Scientist: The target is subunit B of the Na(+)-translocating NADH-quinone reductase from Gammaproteobacteria, with this sequence: MPISLTHLKMQLKVEKVVFHSLDLSLYQVSAVVGGQELLVTDDDGKPLRDHSLHGLQKHFKAVRAESHVLRQQSAYDEMVGHNHSAADNTMEIPIAINPMV

The starting design is a 94-residue minibinder: SPGLSPAERLAEDQRILRAHIRRANRVIIFVVIALAAGKGLEKGLKLAQQTARQLTRAVRKYGSDPELRKIGKINVENLKELIEEAKEKIAAQQ

Co-folded model of the target and the binder:
């Protein structure tokens, strides 16, 4: 079930903003609100997407989020040569809420 | 490549540039992880610098598709931001 960024900004508490890396350096975003993970959309119901992680994060300045995370499967293991199943390799990497741009 | 039609050349340019963009994304994620962990920053910095140079050249050489060219340029800027962040963190560790 989706939530618009406009409605997300109205939430008194957002547990987590989760950034997902898609192909070709495209990012989309979900948010955990009341223990439920919801895809974040614009006001037309289209998923919020950007090719810049920091650019996408800027939209969330007004969102009362406890954390921002990048959710990634296996990227770290590929870099260091460890081999794990995809389920074991899902990780959330904390990222700064106020990016340097 | 010699012998390609205009359409085949465009498709080949797009294939090559997409590969560069995907590699750049893997390096971006590596540096994000290194920044969070405080480890591997010197390797991440070198990779990011090399990748930014390579992607800049690839955008210029293979960027015949306007949308893909734009994505490539955005990834170069993302790498440049991470390069500066890595430099600052390395300096702070010394």
């Amino acid at each position: 079930m989706p939530i618009s960024l406009t409605h997300l900004k109205m939430q008194l508490k957002v547990e987590k903003v989760v950034f997902h890396s898609l192909d070709l350096s495209l990012y989309q975003v979900s948010a955990v609100v009341g223990g439920q993970e919801l895809l974040v959309t614009d006001d037309d119901g289209k998923p919020l997407r950007d090719h810049s992680l920091h650019g996408l994060q800027k939209h969330f300045k007004a969102v009362r989020a406890e954390s921002h995370v990048l959710r990634q499967q296996s990227a770290y293991d590929e870099m260091v040569g460890h081999n794990h199943s995809a389920a074991d390799n899902t990780m959330e990497i904390p990222i700064a809420i106020n990016p340097m741009v | 490549s010699p012998g390609l039609s205009p359409a085949e050349r465009l498709a080949e340019d797009q294939r090559i540039l997409r590969a560069h963009i995907r590699r750049a994304n893997r390096v971006i994620i590596f540096v994000v992880i290194a920044l969070a962990a405080g480890k591997g920053l010197e390797k991440g910095l070198k990779l990011a610098q090399q990748t930014a140079r390579q992607l800049t050249r690839a955008v210029r050489k293979y960027g015949s598709d306007p949308e893909l060219r734009k994505i490539g340029k955005i990834n170069v800027e993302n790498l440049k931001e991470l390069i500066e962040e890595a430099k600052e963190k390395i300096a702070a560790q010394q």

Where do they meet?

Colleague: Every structure and binding outcome here is a computed prediction, with no assay behind it. The target site combines strand residues, including S21, D23, Y27, L70, I93 and I95, loop residues L24, S25, H51 and S52, and a helix carrying L53, H54 and K58. The binder's first helix lies across L24, S25 and the strands, while its third meets H51 and S52.

Scientist: What happens with the binder substitutions A7K and I29D, both in the first helix?

Colleague: A7 has no steady target contact, and I29 rests against target L70. Predicted affinity falls, and the variant has no reliable pose. I suspect the charge placed beside a leucine, though the pair doesn't isolate it.

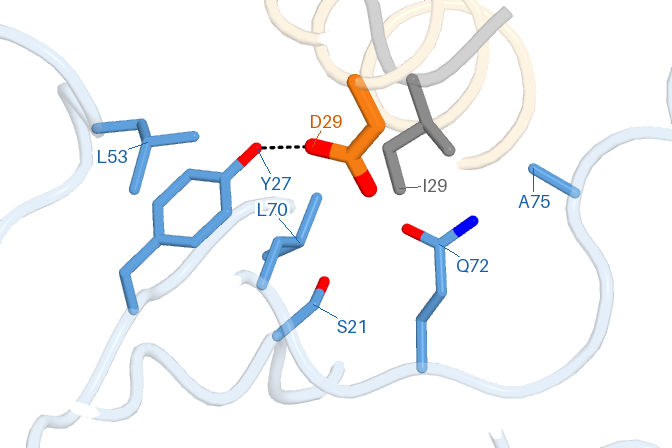
Binder I29D, with the old side chain gray, the new one orange, and target residues including Y27, L53 and L70 blue. Throughout, dashed lines are the polar contacts of just the one model drawn; the description keeps to bonds found in a majority of the models.

Scientist: What about R18F with E88Y?

Colleague: Binder R18 lies against target L24, while E88, in the third helix, has no consistent partner. This is a predicted loss. Phenylalanine might seem a good neighbour for leucine, but the binder's placement is too uncertain to explain the result.

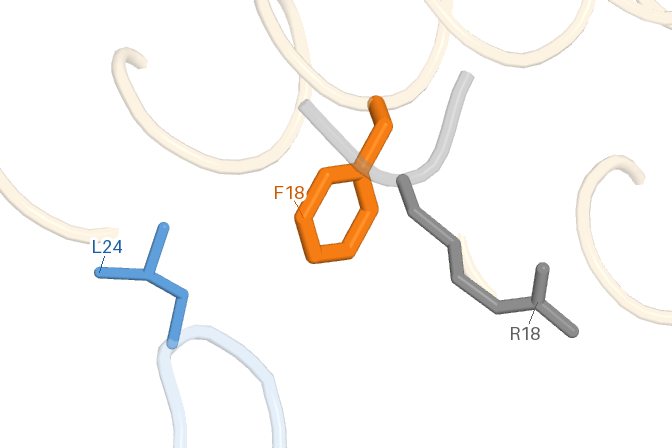
Binder R18F beside target L24.

Scientist: And R26V together with I71Q?

Colleague: Binder R26, in the first helix, makes no lasting contact, and I71, in the third, leans on target H51. Predicted affinity drops, with no dependable pose. Polar glutamine may cover the histidine ring less well, although R26V could also contribute.

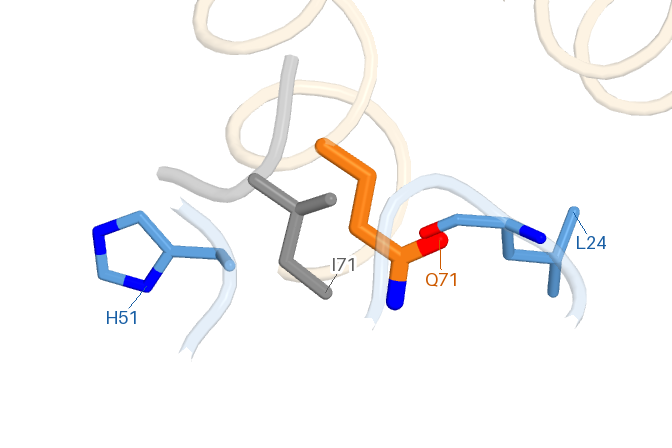
Binder I71Q with target L24 and H51.

Scientist: What does I29D do alone?

Colleague: Replacing just the isoleucine against target L70 gives a predicted loss and leaves the pose unresolved. This substitution is therefore enough to do harm, probably because a carboxylate gives up water and gets no polar partner from leucine.

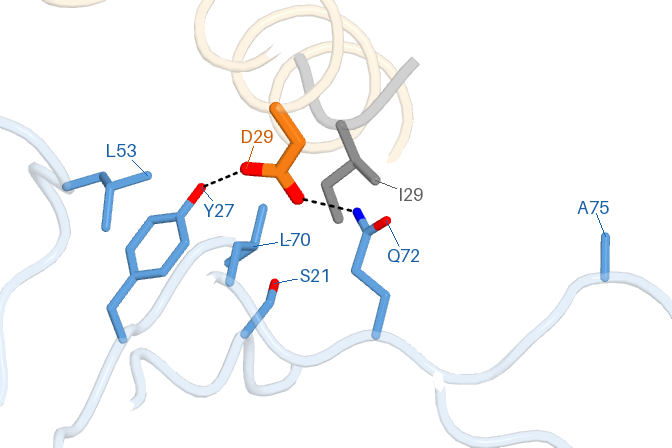
Binder I29D among target residues including Y27, L70 and Q72.

Scientist: How does E85M fare, in the third helix?

Colleague: Binder E85 touches target M100. Predicted affinity is about level, so the substitution is not kept. The methionine reaches target H54 as well as M100, and binder E88 also settles against M100, but added contact brings no evident benefit.

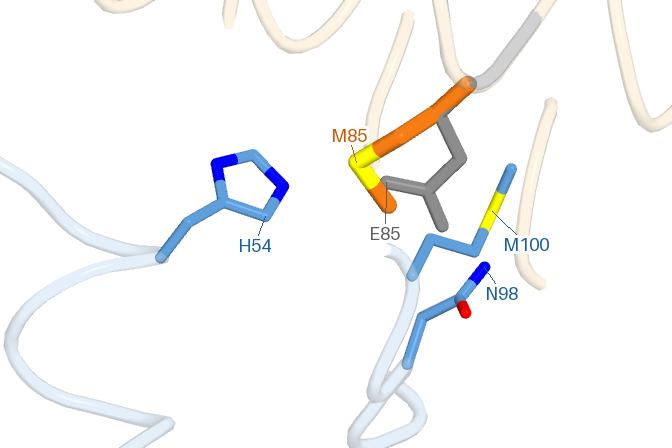
Binder E85M with target H54, N98 and M100, the old binder laid onto the new pose.

Scientist: Suppose I33W is combined with I71N.

Colleague: Binder I33, in the first helix, meets target I93, and I71 meets target H51. Predicted affinity falls, and no clear arrangement emerges. Tryptophan may be too bulky, or asparagine too polar. Both variants with an amide at 71 fare worse, but each carries another substitution.

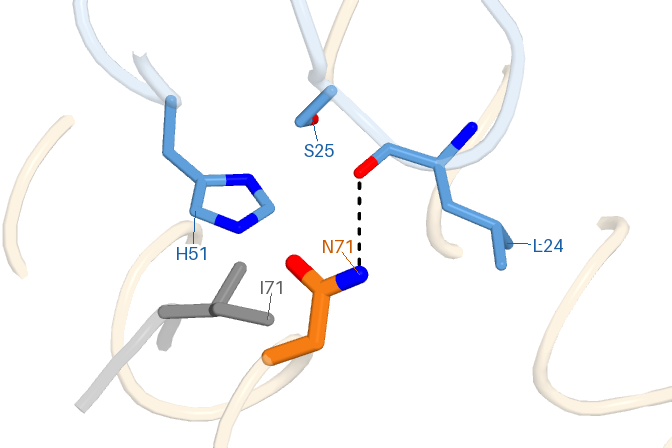
Binder I71N with target L24, S25 and H51.

Scientist: What about two leucines, I21L and E85L?

Colleague: Binder I21, in the first helix, sits against target L24, and E85 against target M100. The result is a predicted loss, without a trustworthy pose. Since position 85 tolerates methionine, isoleucine's shape at 21 may be what matters, though that is only an inference.

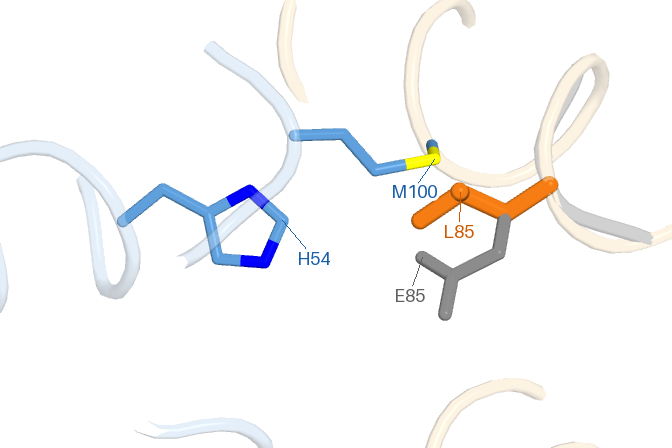
Binder E85L with target H54 and M100, the variant laid onto the earlier design's pose.

Scientist: And E85I by itself?

Colleague: Exchanging the glutamate beside target M100 leaves predicted affinity essentially unchanged, so the starting design remains the parent sequence. The isoleucine only grazes target H54, suggesting that the M100 contact contributes little.

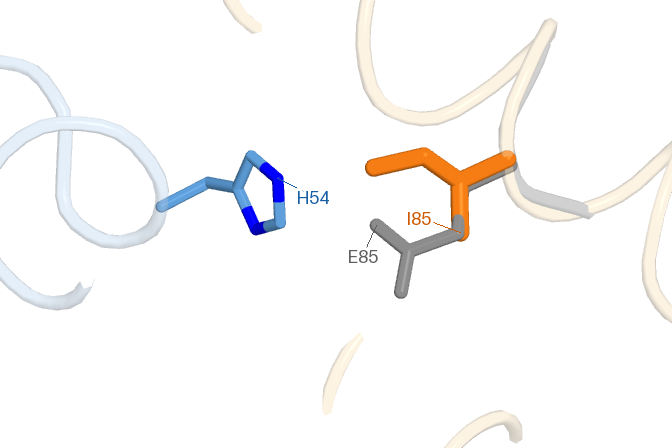
Binder E85I with target H54, the old binder laid onto the new pose.

Scientist: What comes of Q49E with N78D?

Colleague: Binder Q49, in the second helix, has no stable target contact. N78, in the third, rests on target S52 and hydrogen bonds to it and to the H51 backbone. Predicted affinity rises, and this variant becomes the parent sequence. D78 keeps the S52 contacts and bonds to the backbone of target L53 instead of H51, while E49 still has no regular partner. Aspartate suits the backbone NH groups exposed at the start of a helix, making it the likelier cause, though the two substitutions are not separated.

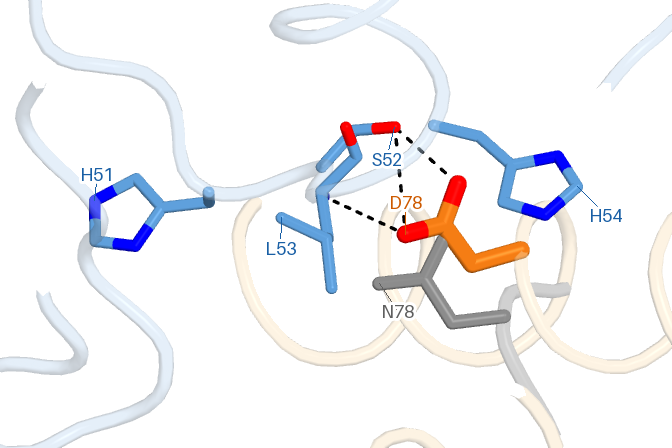
Binder N78D with target H51, S52, L53 and H54.

Scientist: On that parent sequence, what do R26I and I29D do?

Colleague: Binder R26 has no steady partner, and I29 still contacts target L70. The predicted loss is large, and the binder cannot be placed with confidence. A nearby isoleucine apparently cannot make up for aspartate at 29.

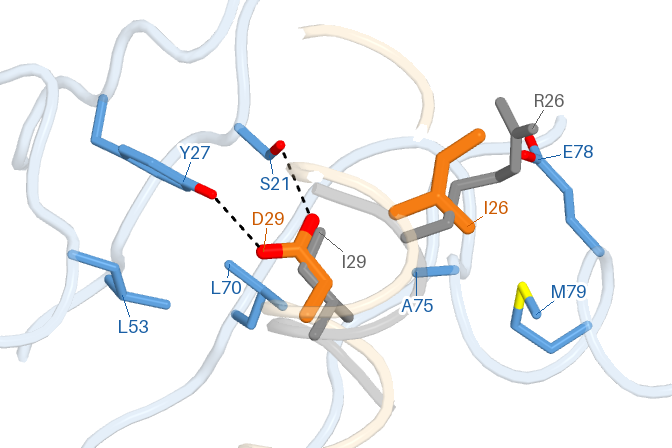
Binder I29D and R26I with target residues including Y27, L70 and M79.

Scientist: How about N25E with I33A?

Colleague: Binder N25, in the first helix, lies against target S25 and hydrogen bonds to it and Y27. Binder I33 touches target I93. This is a predicted gain, and both substitutions enter the parent sequence. E25 bonds to Y27 and the backbone of S25, while A33 just brushes target I93, P94 and I95. Target H54 gains packing from binder D78 and a hydrogen bond from binder E81, though binder R22 loses its salt bridge to target D23. The carboxylate may be a better acceptor, or the small alanine may let the helices settle differently.

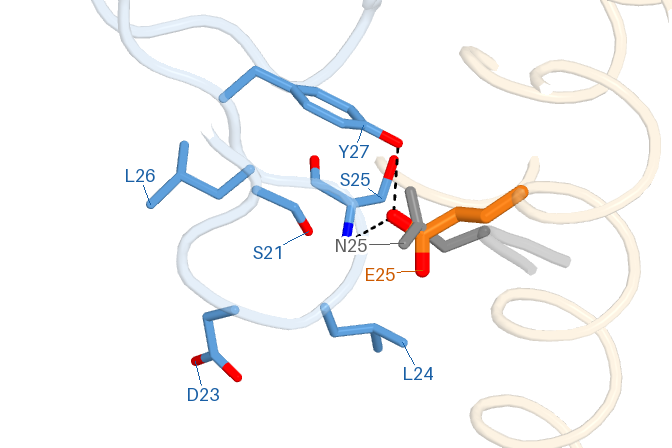
Binder N25E with target residues including D23, S25 and Y27.

Scientist: What if that side chain is shortened, with E25D?

Colleague: Binder E25 bonds to target Y27 and the S25 backbone. With aspartate, predicted affinity rises sharply, giving a new parent sequence. D25 both hydrogen bonds to and nestles against S25 and Y27. Binder R22 regains its salt bridge to target D23, binder I28 meets target L53, and binder D78 adds a bond to the target H54 backbone, while binder E85 leaves target P99. The charge is the same, so the shorter reach probably lets the whole binder fit more closely.

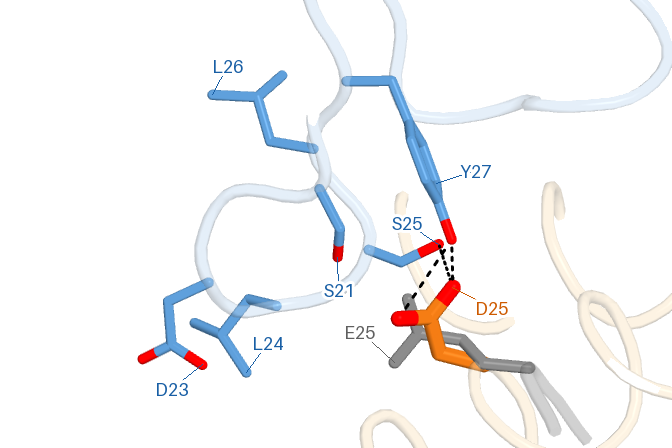
Binder E25D with target residues including D23, S25 and Y27.

Scientist: What about I29D with A33I, restoring that isoleucine?

Colleague: Binder I29 rests on target L70, and A33 skims target I93 through I95. Predicted affinity falls steeply, and the pose becomes uncertain. Aspartate at 29 could account for that, so this says little about position 33.

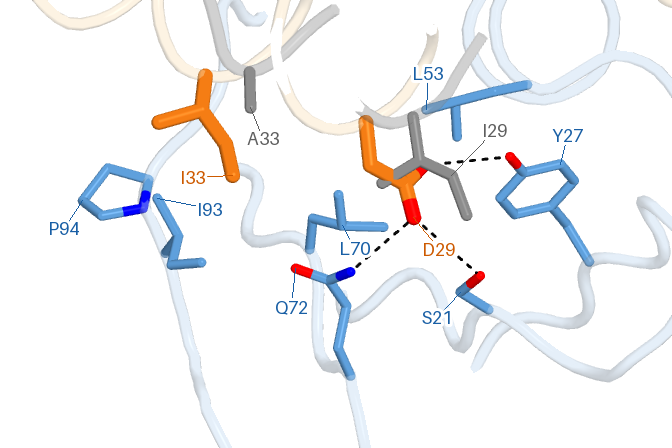
Binder I29D and A33I with target residues including L70, I93 and P94.

Scientist: And D25N paired with I29D?

Colleague: Binder D25 bonds to target S25 and Y27, and I29 touches target L70. There is a large predicted loss. D29 stays against L70, while N25 touches S25 but lacks those hydrogen bonds. Binder I28 loses target L53 and binder D78 loses target H54, although binder A33 and E85 pick up target I93 and M100, respectively. Both substitutions may contribute, and D29 suggests that touching a residue is no substitute for matching its chemistry.

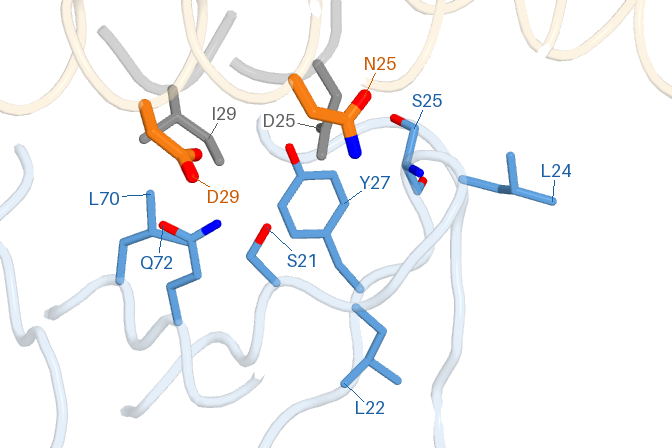
Binder I29D and D25N with target residues including S25, Y27 and L70.

Scientist: What does D78L do?

Colleague: Binder D78 lies against target S52 and H54, hydrogen bonding to S52 and the backbones of L53 and H54. Predicted affinity drops a long way, with no reliable pose. Leucine is similar in size, but its side chain cannot accept hydrogen bonds, which is the likely reason.

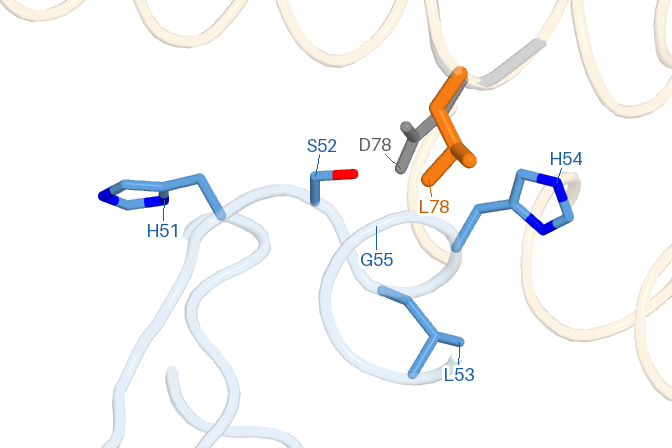
Binder D78L with target H51 through G55, the variant laid onto the earlier design's pose.

Scientist: And I29D alone in the current parent sequence?

Colleague: It removes the isoleucine beside target L70, and the predicted loss is large. No convincing pose remains, so the improved polar contacts elsewhere seem unable to offset a charge here.

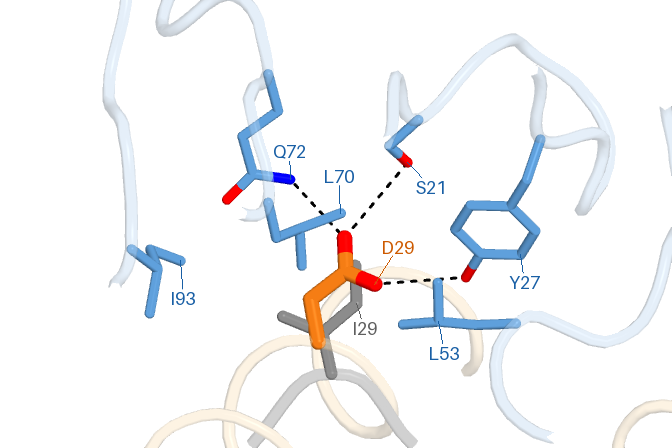
Binder I29D with target residues including L53, L70 and I93.

Scientist: Which design is best overall?

Colleague: The one carrying N25D, I33A, Q49E and N78D relative to the start. Its predicted affinity is far higher, and its interface is confidently modelled: SPGLSPAERLAEDQRILRAHIRRADRVIIFVVAALAAGKGLEKGLKLAEQTARQLTRAVRKYGSDPELRKIGKINVEDLKELIEEAKEKIAAQQ

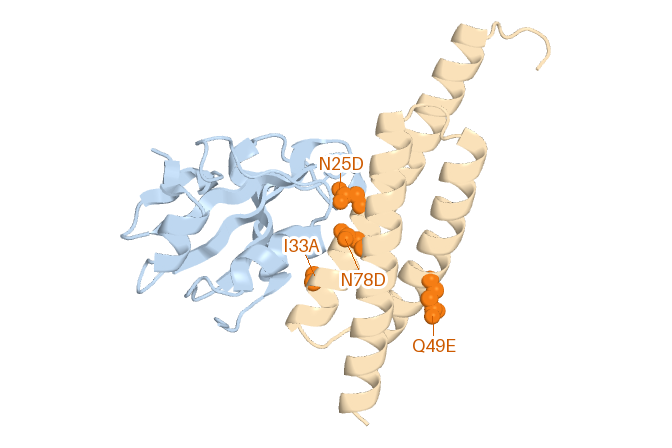
The whole final complex, with the target pale blue, the binder pale orange and side chains that differ from the start as orange spheres.

Scientist: So what does this target want from a binder?

Colleague: The predictions favor short carboxylates at binder positions 25 and 78, the first facing target S25 and Y27, the second facing target S52 and the backbone of L53 and H54. They also favor hydrophobic isoleucine at 29, against target L70.

Around these, binder R18, I21 and R22 cover target L24, with R22 also pairing with target D23. Binder I28 meets target L53, binder V32 and A36 meet target I95, and binder I71 and I74 cover target H51, though no variant isolates these contacts. Position 85 tolerates methionine or isoleucine without predicted gain, and the separate value of A33 and E49 is unknown.

The predictions argue most clearly against aspartate at 29 and leucine at 78, and prefer aspartate to the longer glutamate at 25. More tentatively, they discourage polar amides at 71 and changes to the side chains covering target L24.